Shaping a minibinder against an EVE domain

A methionine in a loop of the target, an EVE domain-containing protein from the DPANN group, meets both helices of a 71-residue minibinder. The rest of the site is rich in tyrosines, lysines and arginines. All structures and binding effects here are computed predictions, and experiments might show otherwise.

Target: MVDSYVMSIKEVYGLNLLNGKSMWEYRRRKSKINTGDKIILYATAPNKKLIGEFIVGKVLIGTPNSIWNKTKRDICYKKNEVVPYLESGNYPIAFQVSNPKKYLPEISVKNIPGFKPPMSYCRAPESLCPIKQQKLL

Starting binder: NRELEILERIQERLERELEAARAENAKKPKKPPIYNEGRAIDKILDKADEVQDMMEEVEERIRRERRRRNQ

This is the structural model for those sequences.
Amino acid sequence: MVDSYVMSIKEVYGLNLLNGKSMWEYRRRKSKINTGDKIILYATAPNKKLIGEFIVGKVLIGTPNSIWNKTKRDICYKKNEVVPYLESGNYPIAFQVSNPKKYLPEISVKNIPGFKPPMSYCRAPESLCPIKQQKLL
Amino acid sequence: NRELEILERIQERLERELEAARAENAKKPKKPPIYNEGRAIDKILDKADEVQDMMEEVEERIRRERRRRNQ
């Protein structure tokens, strides 16, 4: 079963995923996010907008160095940025970006009634209709 | 549901703590890390993920109970 999630991210890092400069999103905690799930990116302050989405491809779990070695050719970051970040948590993980779609224009959260941006991530509520989850006519 | 109300209050406290930690972090000299906001912020986000997981488990249990009642 395919689920949709909203992830909070700093704008520049989210744009790197959507523009193809990085094909991997690193996280440090176990989650229910799996291959095939949709990730909607919320750019945190000051932007405070939904900036795009992608489909989760491969999910890599392992040591920080093993994840770095498997992803280093597909990202725009240095080892001394990625490995310490992964080491600071208890569950190093990388989500492969597939089918990135940049929202044009970006969606202000003021236009989404009842939406509360997550601190880290959450399931996407059905009220989040501007993300193309509307039913077919 | 009382369990969700307790978790929501904890989540609101974590949100305030995160905002304060990020405001304090913004006062510090610039550092080059792009993913790393520091250990204090990371601990808050780790707890936030834990609370989010608990809330989703409670919500899933509630949905299962509704389906059974409708049978």
């Amino acid at each position: 079963m395919v689920d949709s999630y909203v992830m909070s991210i700093k704008e520049v890092y989210g744009l790197n995923l959507l523009n193809g400069k990085s094909m991997w999103e690193y996280r440090r905690r176990k989650s229910k996010i799996n291959t095939g799930d949709k990730i909607i990116l919320y750019a945190t302050a000051p932007n405070k907008k939904l900036i795009g989405e992608f489909i989760v491809g491969k999910v890599l779990i392992g040591t920080p160095n093993s994840i770095w070695n498997k992803t280093k050719r597909d990202i725009c970051y240095k080892k001394n940025e990625v490995v310490p970040y992964l080491e600071s948590g208890n569950y190093p993980i990388a989500f492969q970006v597939s089918n990135p779609k940049k929202y044009l224009p970006e969606i202000s959260v003021k236009n989404i009634p009842g939406f509360k941006p997550p601190m880290s991530y959450c399931r996407a509520p059905e009220s989040l209709c501007p993300i193309k989850q509307q039913k077919l006519l | 549901n009382r369990e969700l109300e307790i978790l929501e209050r904890i989540q609101e406290r974590l949100e305030r703590e995160l905002e304060a930690a990020r405001a304090e972090n913004a006062k510090k000299p610039k550092k080059p890390p792009i993913y790393n906001e520091g250990r204090a912020i990371d601990k808050i986000l780790d707890k936030a993920d834990e609370v989010q997981d608990m809330m989703e488990e409670v919500e899933e249990r509630i949905r299962r109970e509704r389906r059974r009642r409708n049978q």

Step 1. Binder Y35 hydrogen-bonds to target E25 and rests against Y26 and Y85, while binder D49 touches target R29, S120 and Y121. Which way does binding move with Y35F and D49A?

Result: Predicted binding holds level, and the starting design stays. F35 trades E25 for target Y13, Y77 and E81, while A49 keeps only Y121. The lost polar contacts seem dispensable or compensated.

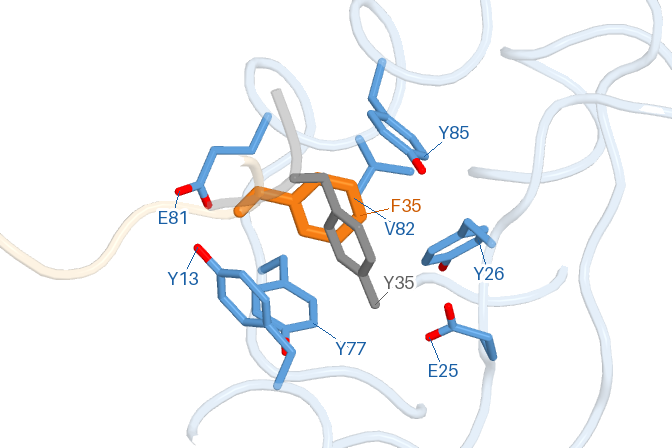
Y35F, with the old side chain gray, the new one orange, and target residues including E25, Y26 and Y85 blue. Each close-up shows one of several predicted models, with close polar atoms joined by dashes; the text goes by what most predictions agree on, which may be fewer bonds.

Step 2. Binder L45, in the second helix, lies against target M119. Is the L45Y variant predicted to bind more strongly?

Result: No, it is expected to bind more weakly. Y45 touches target M119 and S120, and binder D49 loses its salt bridge to target R29. The larger ring may fit poorly here.

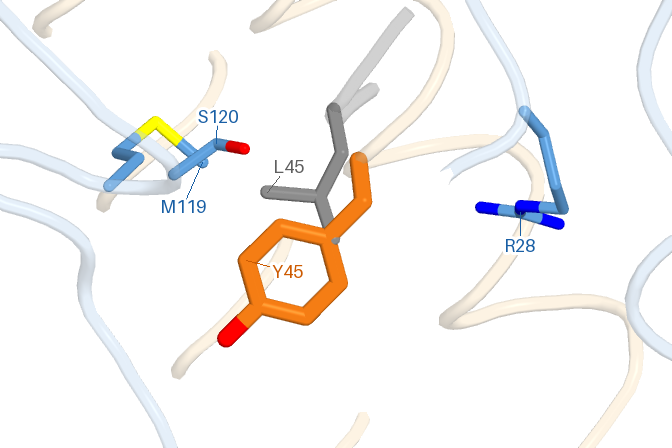
L45Y beside target R28, M119 and S120.

Step 3. Binder Y35 contacts target E25, Y26 and Y85, and binder A48 touches target M119. What do Y35G and A48L do to binding?

Result: They severely impair predicted binding, and the binder cannot be placed reliably. Losing the ring, crowding M119, or both could be responsible.

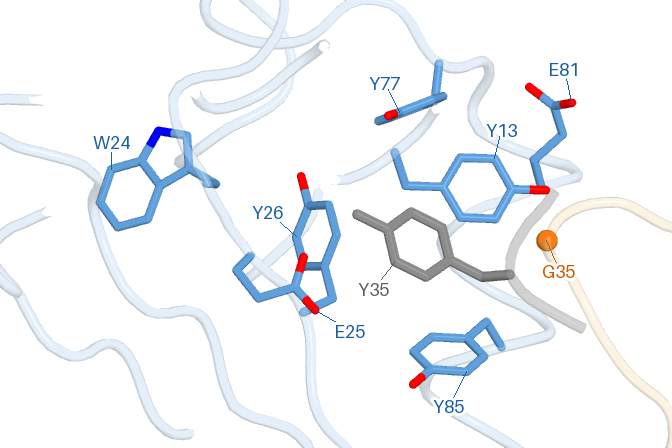
Y35G laid onto the earlier design's pose, near target E25, Y26 and Y85.

Step 4. Binder R39, in the second helix, makes no lasting target contact. In which direction does R39A shift binding?

Result: No clear shift is predicted, so arginine stays. Alanine makes no lasting contact either, suggesting that this position lies outside the interface.

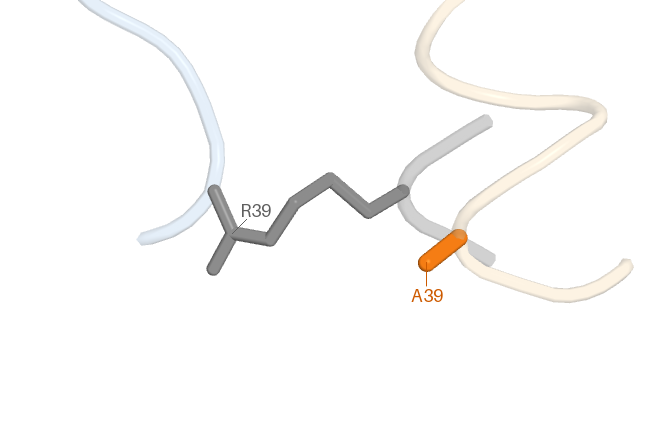
R39A, with no target residue close enough to draw.

Step 5. Binder D53, further along that helix, hydrogen-bonds to target Y121. Is D53W predicted to strengthen binding?

Result: Yes, modelled binding is stronger, and this becomes the best design so far. W53 lies against target K30, S31 and K32, and binder E56 and E57 also reach K32. The broad ring probably suits the hydrocarbon stems of the lysines.

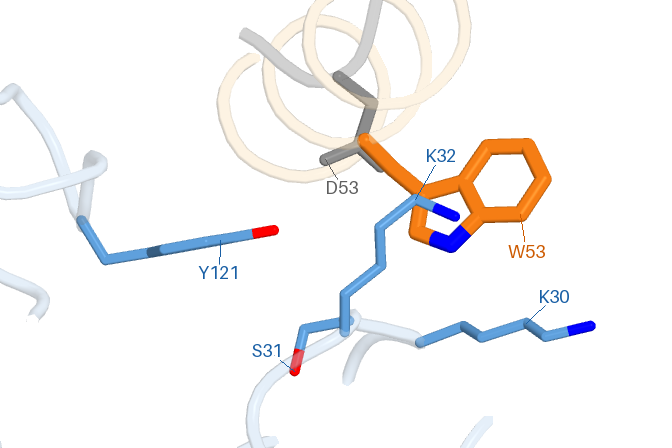
D53W with target K30, S31, K32 and Y121.

Step 6. In the binder's loop, Y35 now touches target Y13, Y26 and Y85 and hydrogen-bonds to E25. How does Y35N affect binding?

Result: It impairs predicted binding. N35 contacts only target Y13, probably because a small polar side chain cannot span this tyrosine cluster.

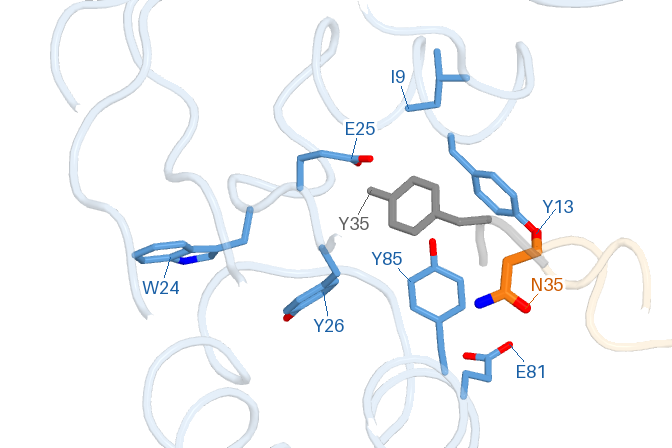
Y35N among target Y13, E25, Y26 and Y85.

Step 7. Binder L18, in the first helix, leans on target M119. Which way does L18V move binding?

Result: Downward, as predicted binding deteriorates. V18 still touches M119, so the contacts offer little explanation. Valine is shorter and less suited to helices, and either could matter.

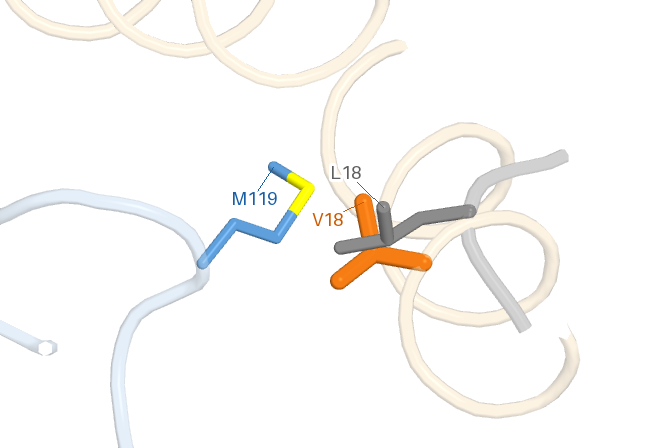
L18V next to target M119.

Step 8. Binder loop residue P33 only grazes target Y13 and E81. Is the P33N variant expected to bind more strongly?

Result: No, predicted binding is comparable, and proline stays. N33 merely brushes E81, so this position seems peripheral.

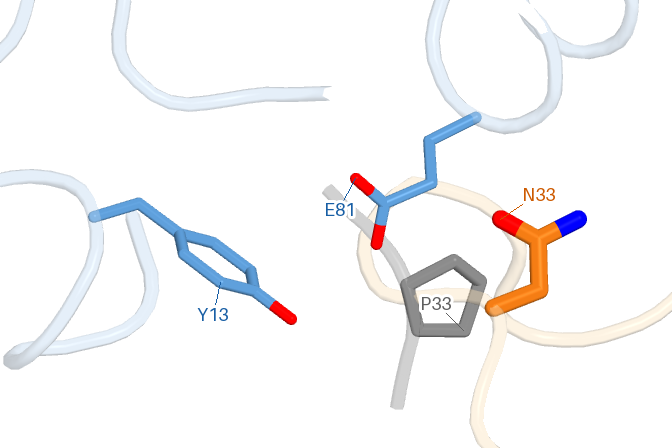
P33N near target Y13 and E81.

Step 9. Binder I34 makes a backbone hydrogen bond with target Y13, and binder D42 makes one with target R28 while resting against it. What is the effect of I34L with D42N?

Result: They enhance predicted binding and join W53 in the best design so far. L34 keeps its bond and adds packing against Y13, while N42 stays against R28 without the bond. Better hydrophobic fit is plausible, but neither substitution can be credited alone.

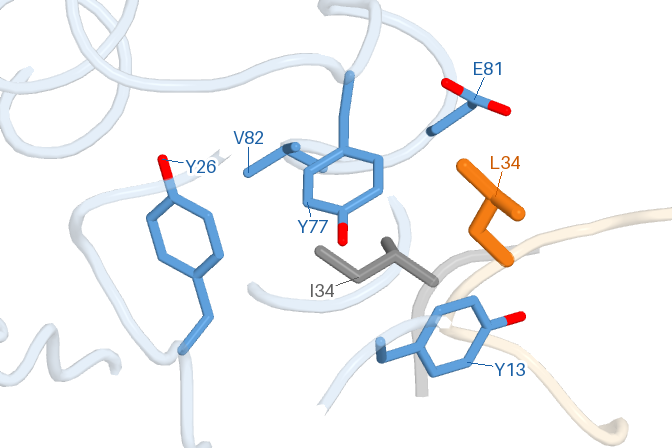
I34L with target Y13, Y26 and Y77.

Step 10. Binder Y35 now sits against target Y26, Y77 and Y85, and binder N42 against target R28. In which direction do Y35I and N42W take binding?

Result: Neither direction is predicted, and the pair is not kept. I35 only skims target E81, while W42 makes a backbone hydrogen bond with R28 and reaches Y85 and S88. A gain at one position may offset a loss at the other.

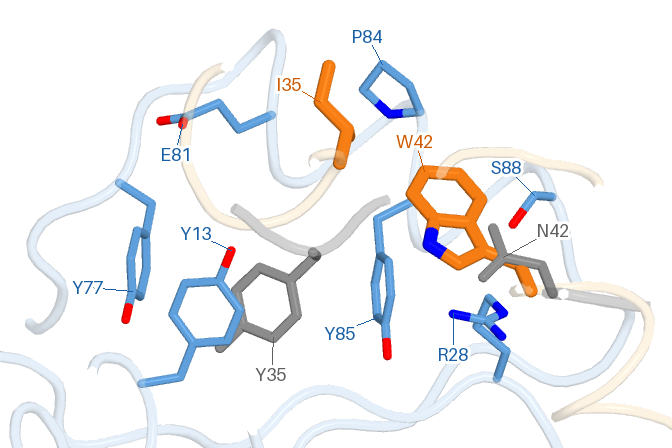
Y35I and N42W with target R28, E81, Y85 and S88.

Step 11. Binder Y35 touches the same tyrosines, and binder E57 forms a salt bridge with target K32. Are Y35W and E57D predicted to tighten binding?

Result: No, computed binding is similar, and neither is carried forward. W35 contacts target Y13, Y77, V82 and Y85, and D57 retains the bridge. Both appear to preserve the existing chemistry.

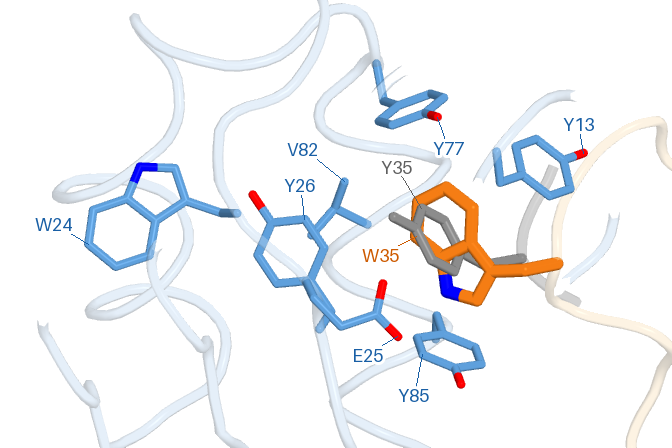
Y35W amid target Y13, Y77, V82 and Y85.

Step 12. Binder Y35 occupies the tyrosine cluster, while binder E59 hardly reaches target R123. What do Y35H and E59R do to binding?

Result: They weaken it in the prediction. H35 keeps only target Y85, and R59 has no stable contact. The smaller, more polar ring may be responsible, though added positive charge near a basic surface could contribute.

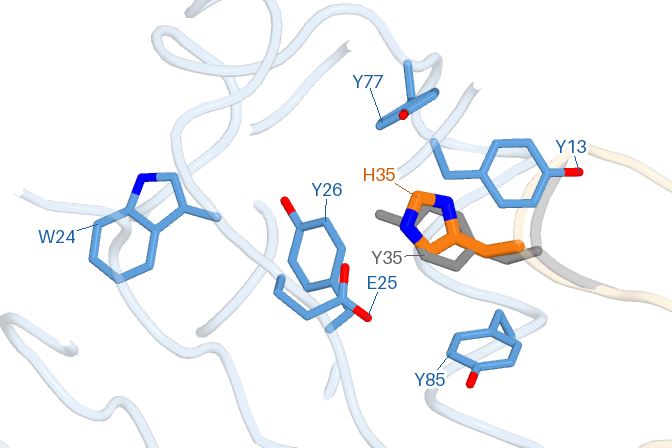
Y35H facing target Y26, Y77 and Y85.

Step 13. Binder E50 forms a salt bridge with target R29, and binder E56 lies against target K32 and R123. Which way does binding go with E50V and E56T?

Result: Sharply downward, according to the prediction. Neither new residue holds a target contact, and binder W53 loses target K30. Long acidic side chains probably suit this basic patch, although their separate shares are unknown.

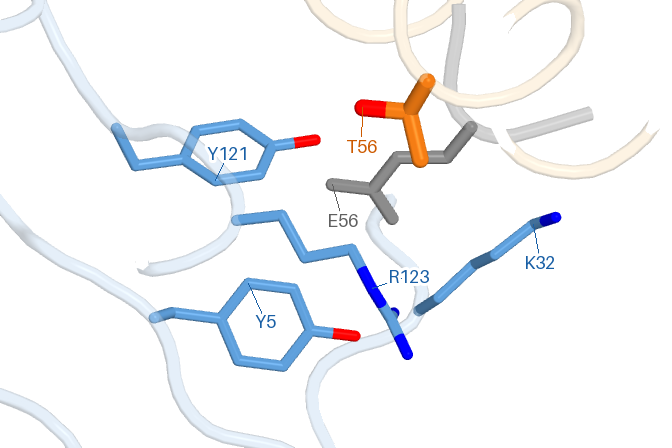
E56T near target K32, Y121 and R123.

Step 14. Binder W53 covers target K30, S31 and K32. Is the reversion W53D predicted to bind more strongly?

Result: No, it is expected to bind far more weakly. D53 bonds with target R29 and Y121, but binder E56 and E57 no longer pack against K32, and E50 loses its salt bridge. These polar bonds apparently cannot replace the ring's packing.

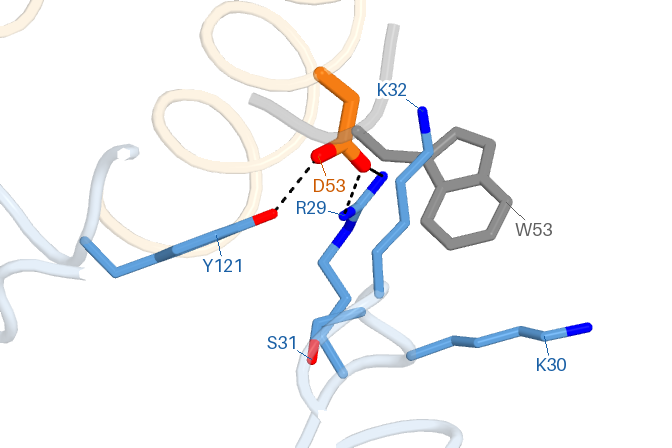
W53D with target R29, K30, S31, K32 and Y121.

Step 15. Binder N42 rests on target R28. How does N42E affect binding?

Result: It impairs predicted binding, although E42 forms salt bridges with target R28 and R29. Binder D46 also gains a bridge to R29, while binder E60 loses one to K32. The contacts do not readily explain the decline.

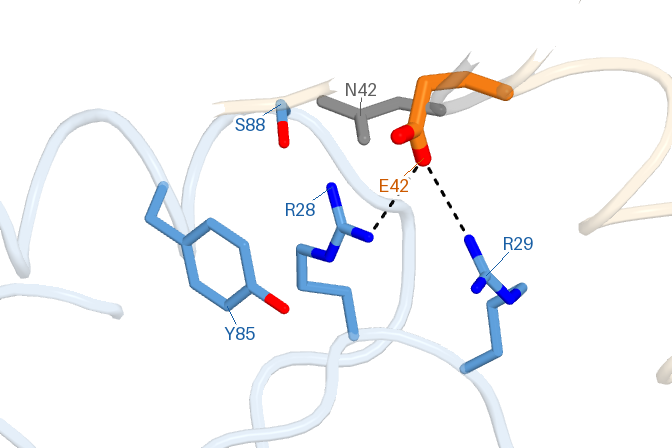
N42E beside target R28 and R29.

Step 16. Binder E57 lies along target K32 and pairs with its charge. In which direction does E57S move binding?

Result: No clear change is predicted, and glutamate stays. S57 hydrogen-bonds to K32, suggesting that a polar contact suffices here.

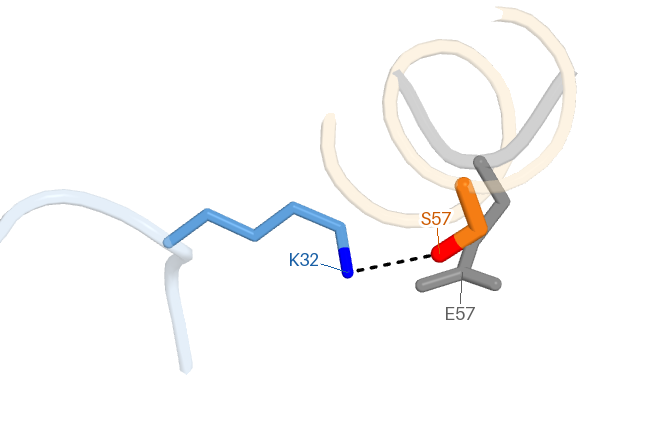
E57S next to target K32.

Step 17. Binder A48 sits against target M119. Is the A48M variant predicted to bind more strongly?

Result: No, predicted binding is much weaker, and no dependable bound arrangement emerges. Together with step 3, which included A48L, this suggests there is room for only a small side chain.

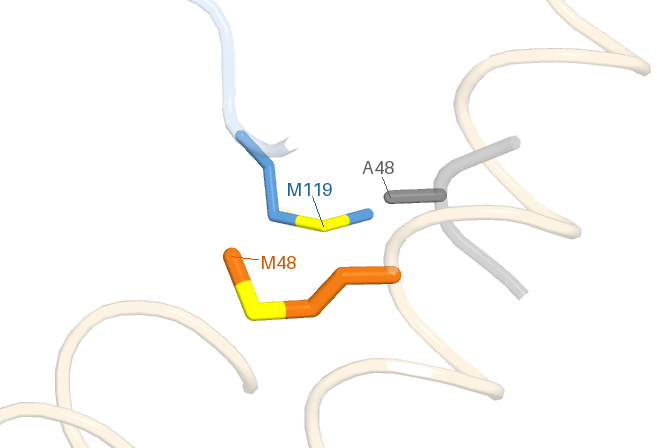
A48M beside target M119.

The best design overall carries I34L, D42N and D53W. It is predicted to bind far better than the start, with moderate confidence in its modelled interface.

Final binder: NRELEILERIQERLERELEAARAENAKKPKKPPLYNEGRAINKILDKADEVQWMMEEVEERIRRERRRRNQ

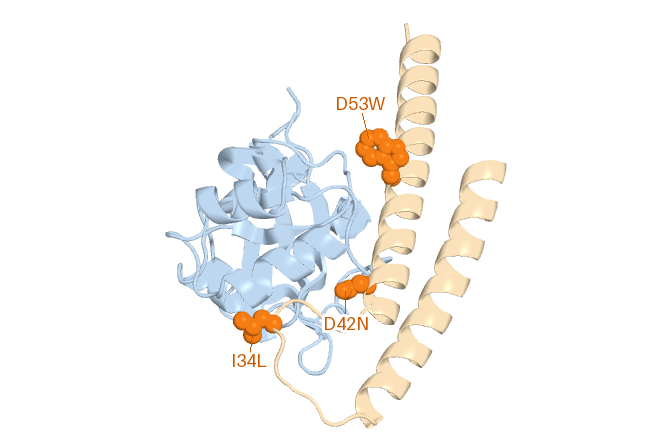
The final complex, with the target pale blue, the binder pale orange, and the I34L, D42N and D53W side chains as orange spheres.

Around target M119, the predictions favor a hydrophobic cradle of binder L14, L18, L45 and a small A48. Avoid valine at 18, tyrosine at 45 and bulk at 48. At the target's tyrosine cluster, they favor a large hydrophobic residue at binder position 35, where tyrosine, phenylalanine and tryptophan keep broad contact and smaller polar residues do not. Binder L34 and N42 are favored as a pair.

Along the target's basic surface, the predictions favor tryptophan at binder position 53 against target K30 to K32, flanked by binder E50 and E56, while position 57 accepts a shorter polar residue. Avoid adding acids simply to match the target's charge: binder E42 and D53 both form salt bridges, yet both lower predicted binding.